User: The target is the DUF3889 domain-containing protein from Bacillaceae, and the binder is a nanobody. Both are numbered sequentially along the chains given here.
Target: MKKWWISLFASLVIIYGWNLEKVSFSSYSAQAAKTPDFTAAAKKEAVKVYPLSQVIMAKQIFEQTKKDQSLKQYHLTLAEGQRTIQVIVVIHYKTGTKKVHSVQVHEMK
Starting nanobody: QVQLQESGGGLVQPGGSLRLSCAASGSISIPDFMGWYRQPPGKQREWVATISSGGSAGYADSVKGRFAISRDNAKNTVYLQMNDLKPEDTAVYYCNAIAGRSLSWGQGTQVTVSS

Computed backbone of the complex, before any changes:
Amino acid sequence: MKKWWISLFASLVIIYGWNLEKVSFSSYSAQAAKTPDFTAAAKKEAVKVYPLSQVIMAKQIFEQTKKDQSLKQYHLTLAEGQRTIQVIVVIHYKTGTKKVHSVQVHEMK
Amino acid sequence: QVQLQESGGGLVQPGGSLRLSCAASGSISIPDFMGWYRQPPGKQREWVATISSGGSAGYADSVKGRFAISRDNAKNTVYLQMNDLKPEDTAVYYCNAIAGRSLSWGQGTQVTVSS
Repeated sequence: MKKWWISLFASLVIIYGWNLEKVSFSSYSAQAAKTPDFTAAAKKEAVKVYPLSQVIMAKQIFEQTKKDQSLKQYHLTLAEGQRTIQVIVVIHYKTGTKKVHSVQVHEMK
Repeated sequence: QVQLQESGGGLVQPGGSLRLSCAASGSISIPDFMGWYRQPPGKQREWVATISSGGSAGYADSVKGRFAISRDNAKNTVYLQMNDLKPEDTAVYYCNAIAGRSLSWGQGTQVTVSS
């Protein structure tokens, strides 16, 4: 029987199996290695730009992993008194680490 | 300054398809990121999809599996293929670009999904 399914719905990490010399095991697709979460850093940097604001929503919208340098983009909504401010925060970091190289805060006007 | 021009919006029935285009001009370099946001009637602008110059794409949960973003770096153009359109996809769609330290927006194109 050669039919097997890769499930991506399990909460457990499923690691690709390698064929052993004697027996082939079915393998499950593992999700890509988890990259660092910079949501707290994005919130902190946005509040530095808008010091009278509070973050009311933050969501990672994009990530890119390269050999040496990676990045993430976050969409944040800030409350400042009776108004809201929306920003895109771009974080560049060293791949495989939590070392942040730069943070850019772009207001959505 | 990057200048953005959207096209391809219109009226479509539920279940239909549209392809949006956005051409970038006015800058000497390929934007690092191009993407699409939308503003439904009476709501705030919300993220739809983003694509890097290298072709990596990300999507909002509400459009995954129905929308596909792509870009042609030679033409400095980003595309949004929208399939299986629903009434809740009705919005003004805005193209954006991030080039270096600058964020630019297009004027928007209306998409209306209605019988």
Which surface of the target does the binder cover?

Advisor: Mostly a face built from strands, with nonpolar Ile61, Phe62, Leu71, Ile88 and Val90 set among polar Gln64, Gln73, Gln86, Gln104 and His106, plus a loop at Met108 and Lys109. In the starting model, the binder's Phe33 (CDR1) and its Thr50, Ser52 and Ser56 (CDR2) gather around the target's Phe62. Ile98 and Leu103 (CDR3) lie against His106, and framework Tyr37, Arg45 and Trp105 reach Met108. The structures are computed, and every effect on binding comes from a model's scoring of the predicted interface, not from an experiment.

User: Trial 1. True or false: F33I, I98L and L103D together would cost the binder some of its binding to the target.

Advisor: True; binding is predicted to be lost, and the working design stays as it is. Phe33 covered the target's Phe62 and Leu71, Ile98 met His106, and Leu103 met Ile88 and His106. The model can't place the variant confidently, so its new contacts are unreadable. One likely factor is L103D, which puts a negative charge beside nonpolar Ile88, but the three changes aren't separated.

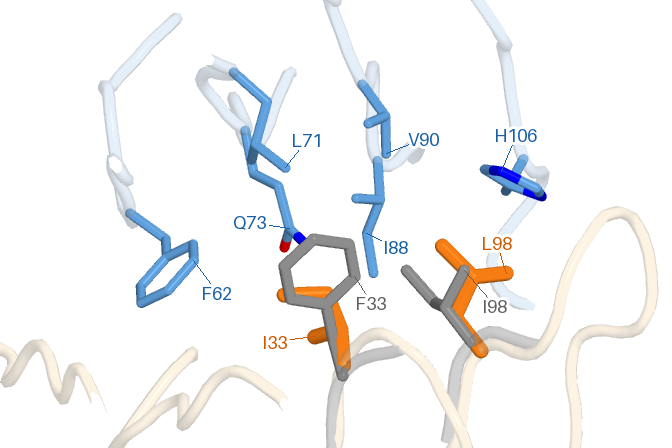
F33I and I98L near the target's Phe62, Leu71, Gln73, Ile88, Val90 and His106, with the old side chains gray, the new ones orange and the target's residues blue. Only one of the repeated predictions is pictured each time, with dashes for its possible hydrogen bonds; some don't hold up in repeat predictions, and the text doesn't count them.

User: Trial 2. Does the G54W variant, changed in CDR2, lose affinity for the target?

Advisor: Yes, a loss of affinity is predicted, so Gly54 stays. The glycine had no steady contact with the target, while Trp54 lies against Gln64 and Lys66. The contacts alone don't explain the loss. Perhaps a large aromatic ring gains little from two polar partners.

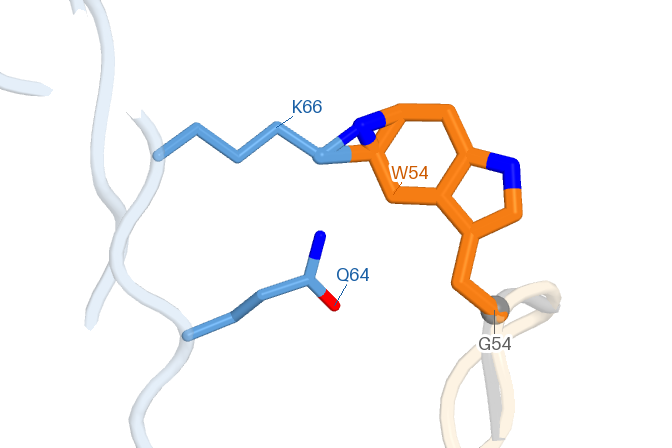
G54W near the target's Gln64 and Lys66, with the old binder laid onto the new pose.

User: Trial 3. What would you expect if T50M and S56W, both in CDR2, were applied to the binder and then tested against the target?

Advisor: Expect much weaker binding, by the prediction; neither mutation is kept. Thr50 and Ser56 both rested on the target's Phe62. With Met and Trp there, the model no longer settles on a reliable arrangement. Two small side chains become two bulky ones, so crowding is a plausible cause, though the pair can't be divided.

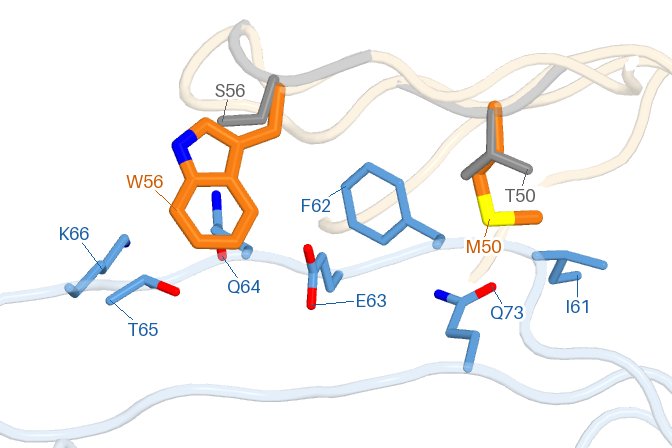
S56W and T50M near the target's Ile61, Phe62, Glu63, Gln64, Thr65, Lys66 and Gln73, with the variant laid onto the earlier pose.

User: Trial 4. Summarise the binding consequence for the target of S52D in CDR2 with N96G and S102I in CDR3.

Advisor: Reduced binding is predicted, and the working design is unchanged. Ser52 touched the target's Phe62 and hydrogen-bonded to Gln64, whereas Asn96 and Ser102 made only slight contact with Ile88 and His106. The variant's pose is too uncertain to show what replaces these. The charge brought by Asp52 may suit this spot less well than a small neutral hydroxyl, but the other two changes could also contribute.

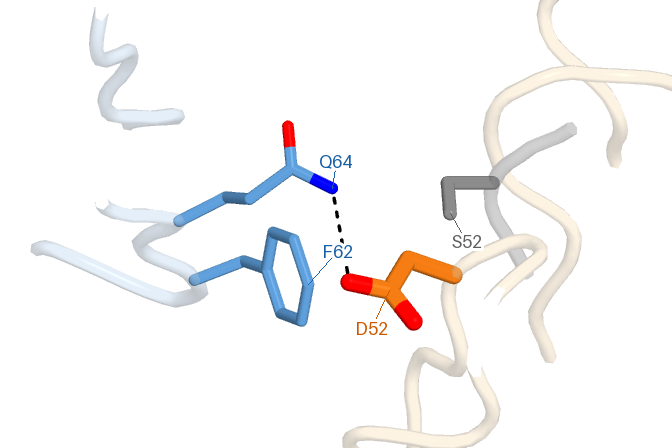
S52D near the target's Phe62 and Gln64.

User: Trial 5. True or false: S56T in CDR2 with N96S in CDR3 would cost the binder some of its binding to the target.

Advisor: False; a large gain in binding is predicted, and both mutations join the working design. Residue 56 shifts its contact from the target's Phe62 to Gln64. Residue 96 gives up a faint touch on Ile88. Elsewhere, the binder's Gln44 now meets Gln86 and its Trp47 meets Phe62. Threonine keeps serine's hydroxyl and adds a methyl group, which may help at 56, but the two mutations were not tried apart.

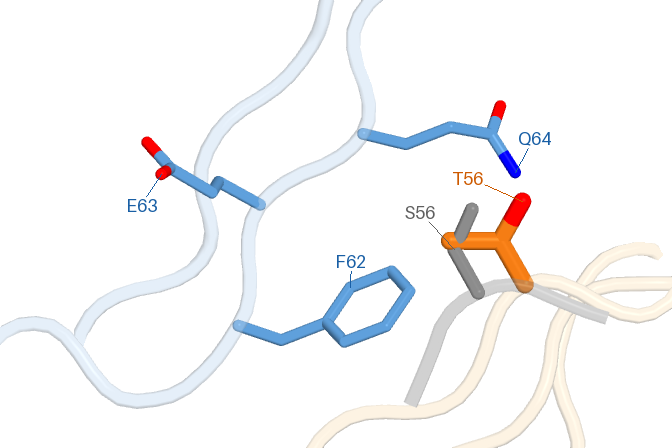
S56T near the target's Phe62, Glu63 and Gln64.

User: Trial 6. Does the G58P variant, changed in CDR2, lose affinity for the target?

Advisor: Yes, and the predicted loss is large; Gly58 is retained. This glycine only grazes the target's Phe62, yet with proline the model finds no dependable pose. As the sole change, G58P accounts for the result. Proline is bulkier and more rigid than glycine, so the loop may no longer fit as before.

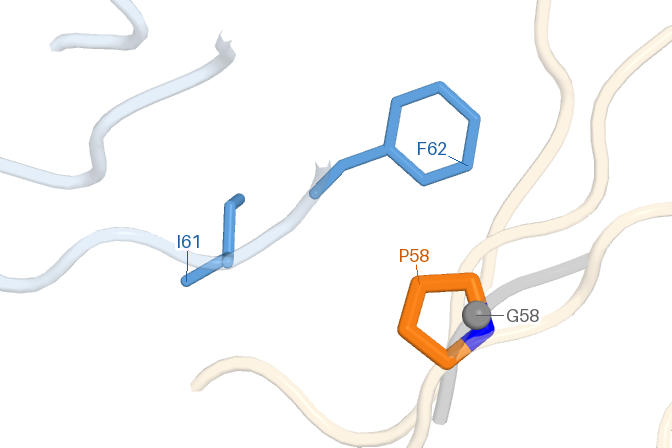
G58P near the target's Ile61 and Phe62.

User: Trial 7. What would you expect if A57G in CDR2 and I98F and G100K in CDR3 were applied to the binder and then tested against the target?

Advisor: Expect much weaker binding, as modelled, with nothing carried forward. All three residues had light contacts: Ala57 with the target's Phe62, Ile98 with Gln73, Val90 and His106, and Gly100 with Gln104. None can be traced reliably in the variant. G100K puts a long, charged side chain where there was none, a possible source of trouble that this trial doesn't isolate.

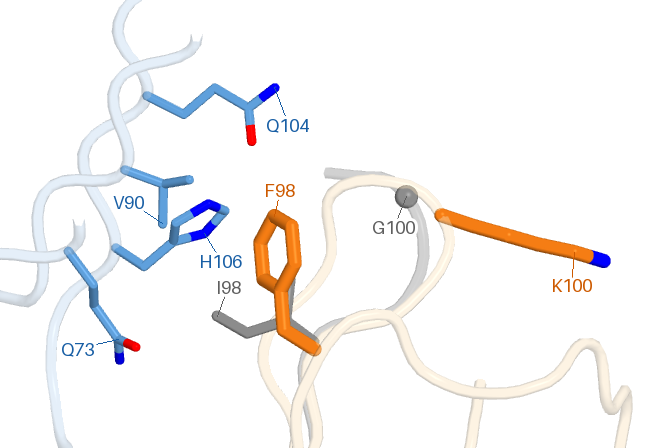
I98F and G100K near the target's Gln73, Val90, Gln104 and His106.

User: Trial 8. Summarise the binding consequence for the target of T50I in CDR2 with I98L and G100D in CDR3.

Advisor: Greatly reduced binding is predicted, and the working design stands. Thr50 lay on the target's Phe62, Ile98 lightly met Gln73, Val90 and His106, and Gly100 grazed Gln104. The variant has no trustworthy pose. T50I swaps a hydroxyl for a purely nonpolar side chain, and G100D adds a charge; either might hurt, and the trial can't say which does.

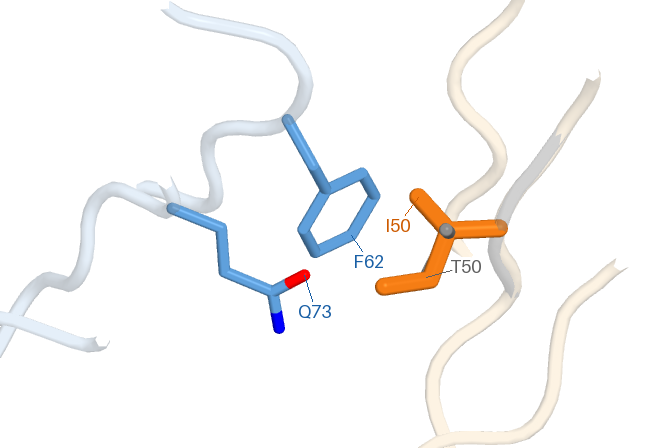
T50I near the target's Phe62 and Gln73, with the variant laid onto the earlier pose.

User: Trial 9. True or false: T56K in CDR2 with R101S and S102E in CDR3 would cost the binder some of its binding to the target.

Advisor: True; a large loss of binding is predicted, and Thr56, Arg101 and Ser102 remain. Thr56 was in contact with the target's Gln64. Arg101 lightly touched Gln104 and His106, and Ser102 touched His106. What the new residues do is unclear, because the model is unsure of the pose. The mutations rearrange charge at three positions, which may disturb a largely neutral surface, but no single one can be blamed.

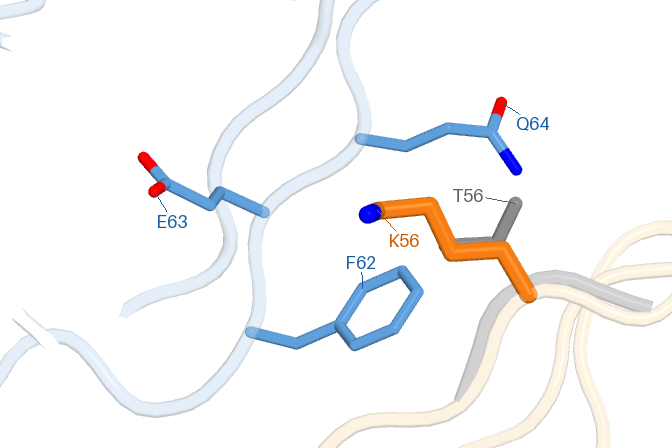
T56K near the target's Phe62, Glu63 and Gln64, with the variant laid onto the earlier pose.

User: Trial 10. Does the variant with G58D in CDR2 and R101F in CDR3 lose affinity for the target?

Advisor: Yes, a large loss is predicted, and both mutations are dropped. Gly58 skimmed the target's Phe62, and Arg101 skimmed Gln104 and His106. Neither replacement can be located with confidence. G58D puts a charged side chain where glycine has none, near a nonpolar ring, which may contribute; R101F isn't tested separately.

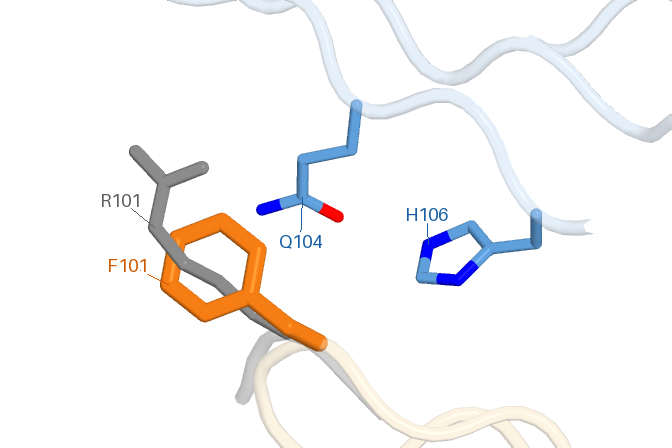
R101F near the target's Gln104 and His106.

User: Trial 11. What would you expect if G58K in CDR2 and L103V in CDR3 were applied to the binder and then tested against the target?

Advisor: Expect much weaker binding, according to the model; the working design keeps Gly58 and Leu103. Gly58 sat close to the target's Phe62, and Leu103 lay against His106. The variant's contacts can't be read with any certainty. Lysine's length and charge at 58 are a likely problem, since proline alone already failed there, but valine's smaller size at 103 could matter too.

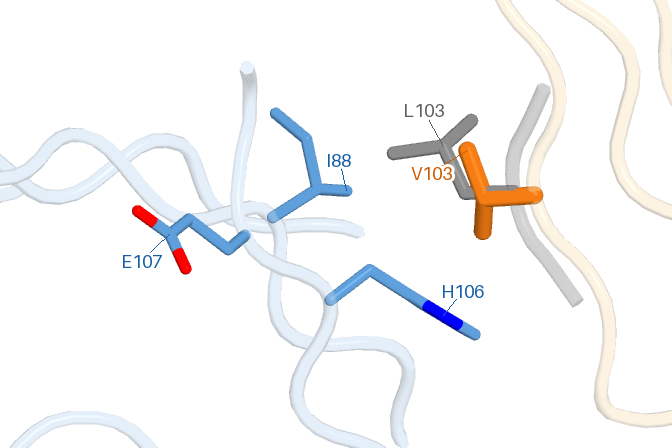
L103V near the target's Ile88, His106 and Glu107, with the variant laid onto the earlier pose.

User: Trial 12. Summarise the binding consequence of the L103F variant, changed in CDR3, for the target.

Advisor: Enhanced binding is predicted, and Phe103 enters the working design. Leu103 lay on the target's His106; Phe103 instead covers Ile88 and Met108. Arg101 gains a hydrogen bond from its backbone to His106. In exchange, Tyr37 loses Ile88, Gln44 loses Gln86 and Arg45 loses Met108. The larger aromatic side chain probably repays those losses through nonpolar contact.

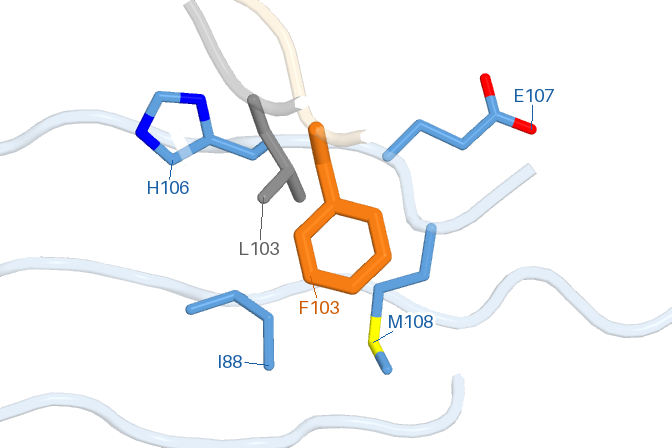
L103F near the target's Ile88, His106, Glu107 and Met108.

User: Trial 13. True or false: F103K in CDR3 would cost the binder some of its binding to the target.

Advisor: True; the predicted loss is large, and Phe103 stays. Phe103 had been covering the target's Ile88 and Met108, and with lysine no confident arrangement emerges. This is a single change, so the loss belongs to it. A positive charge is probably a poor match for those two nonpolar side chains.

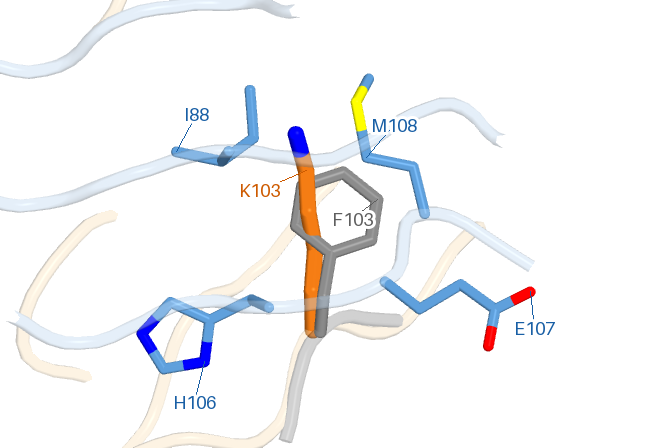
F103K near the target's Ile88, His106, Glu107 and Met108, with the variant laid onto the earlier pose.

User: Trial 14. Does the variant with A57I and G58I in CDR2 and I98L in CDR3 lose affinity for the target?

Advisor: Yes, a large loss is predicted, and none of the three is adopted. Ala57 and Gly58 had brushed the target's Phe62, and Ile98 had met His106. Now the binder sits differently: Ile57 has no steady contact, Ile58 lies on His106 and Leu98 on His75. Added bulk at 57 and 58 may have forced the shift, though the trial doesn't separate the mutations.

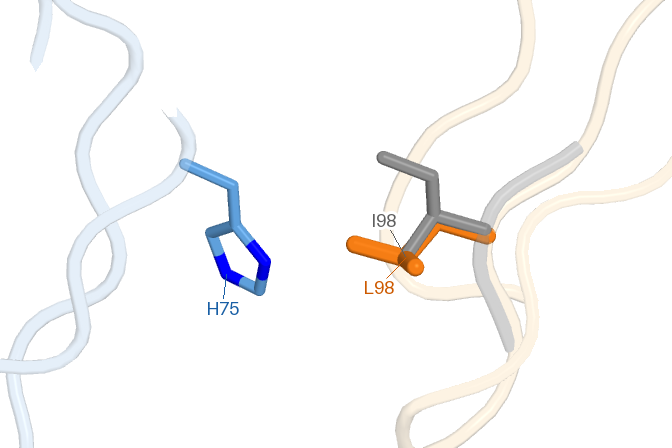
I98L near the target's His75, with the old binder laid onto the new pose.

User: Trial 15. What would you expect if F33N in CDR1 and S52Q and T56W in CDR2 were applied to the binder and then tested against the target?

Advisor: Expect much weaker binding, on the model's evidence; the working design is untouched. Phe33 covered the target's Phe62 and Leu71, while Ser52 and Thr56 each hydrogen-bonded to Gln64. No reliable pose shows whether any of this survives. F33N replaces an aromatic ring with a polar side chain against nonpolar partners, a probable weakness, but the other two changes may share the blame.

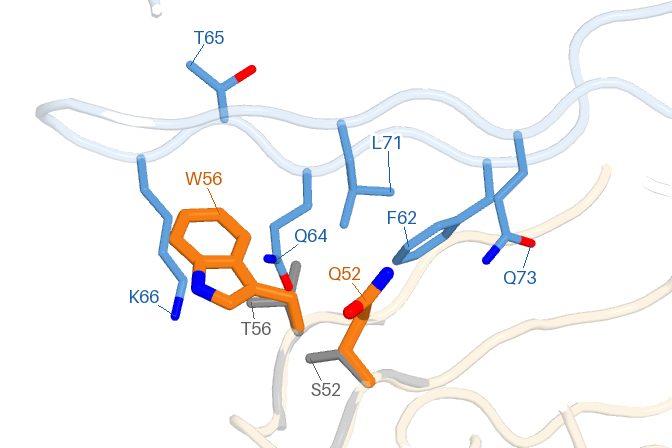
T56W and S52Q near the target's Phe62, Gln64, Thr65, Lys66, Leu71 and Gln73, with the variant laid onto the earlier pose.

User: Trial 16. Summarise the binding consequence for the target of A57T in CDR2 with I98L and F103S in CDR3.

Advisor: Enhanced binding is predicted, and all three mutations are carried forward. Thr57 still just touches the target's Phe62, and Leu98 still lies on His106. Ser103 moves to His106, giving up Ile88 and Met108. The binder's Tyr37 now covers Ile61 and Ile88, and Arg45 regains Met108, while Arg101's backbone hydrogen bond is lost. The smaller serine may leave room for those framework residues, but the gain belongs to the trio.

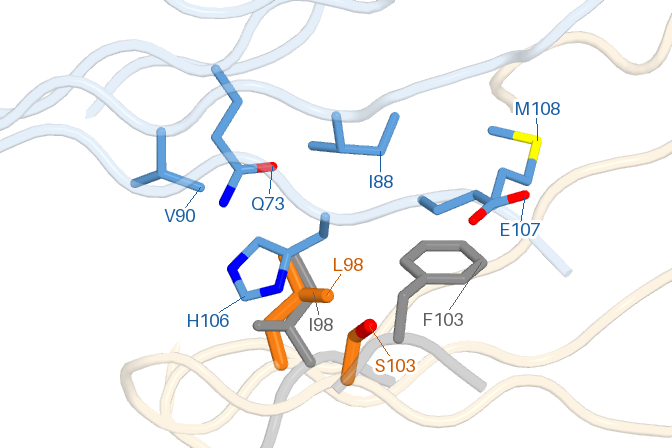
I98L and F103S near the target's Gln73, Ile88, Val90, His106, Glu107 and Met108.

User: Which design is best overall, and how does it differ from the start?

Advisor: The design from trial 16, which carries S56T, A57T, N96S, I98L and L103S relative to the start. It is predicted to bind far better than the starting nanobody, with a confidently modelled interface.
Best design: QVQLQESGGGLVQPGGSLRLSCAASGSISIPDFMGWYRQPPGKQREWVATISSGGTTGYADSVKGRFAISRDNAKNTVYLQMNDLKPEDTAVYYCSALAGRSSSWGQGTQVTVSS

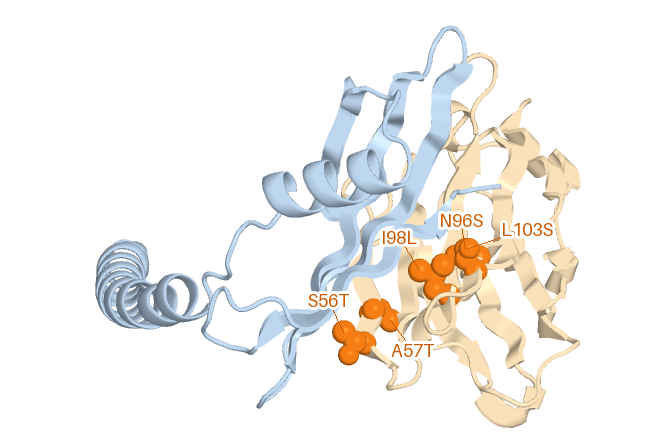
The whole complex, with the target pale blue, the binder pale orange and the side chains that differ from the start shown as orange spheres.

User: So what does this target want from a binder?

Advisor: The predictions favor an aromatic and nonpolar core with small, neutral polar groups beside it. Around the target's Phe62, keep Phe33, which also covers Leu71, along with Trp47 and Thr50. Ile and Asn at 33, and Met and Ile at 50, appeared only in losing combinations, so the case against each is suggestive.

For Gln64, small hydroxyl side chains look best: Ser52 and Thr56 both hydrogen-bond to it. Trp and Lys at 56, and Asp and Gln at 52, all came in weaker variants, never alone. Keep Gly58: proline failed by itself, and Asp, Lys and Ile failed in company. Avoid Trp at 54, which made contacts yet still scored worse.

At the other end, Tyr37 covers Ile61, Ile88 and Met108. Arg45 lies on Met108 and its side chain hydrogen-bonds to Lys109's backbone; Trp105 covers Ile88, Met108 and Lys109, and its side chain hydrogen-bonds to Glu107's backbone. These framework residues were never varied, so their value is inferred from contacts alone.

In CDR3, a nonpolar residue at 98 suits His106. Leucine there appears in both losing and winning sets, so its own effect is unsettled. Gly100 hydrogen-bonds to His106 through its backbone, and both charged replacements came in losing sets. Position 103 depends on its surroundings: Phe beat Leu directly, and Ser later did well alongside two other changes. Charge is the thing to avoid there, since Lys failed alone and Asp failed in company.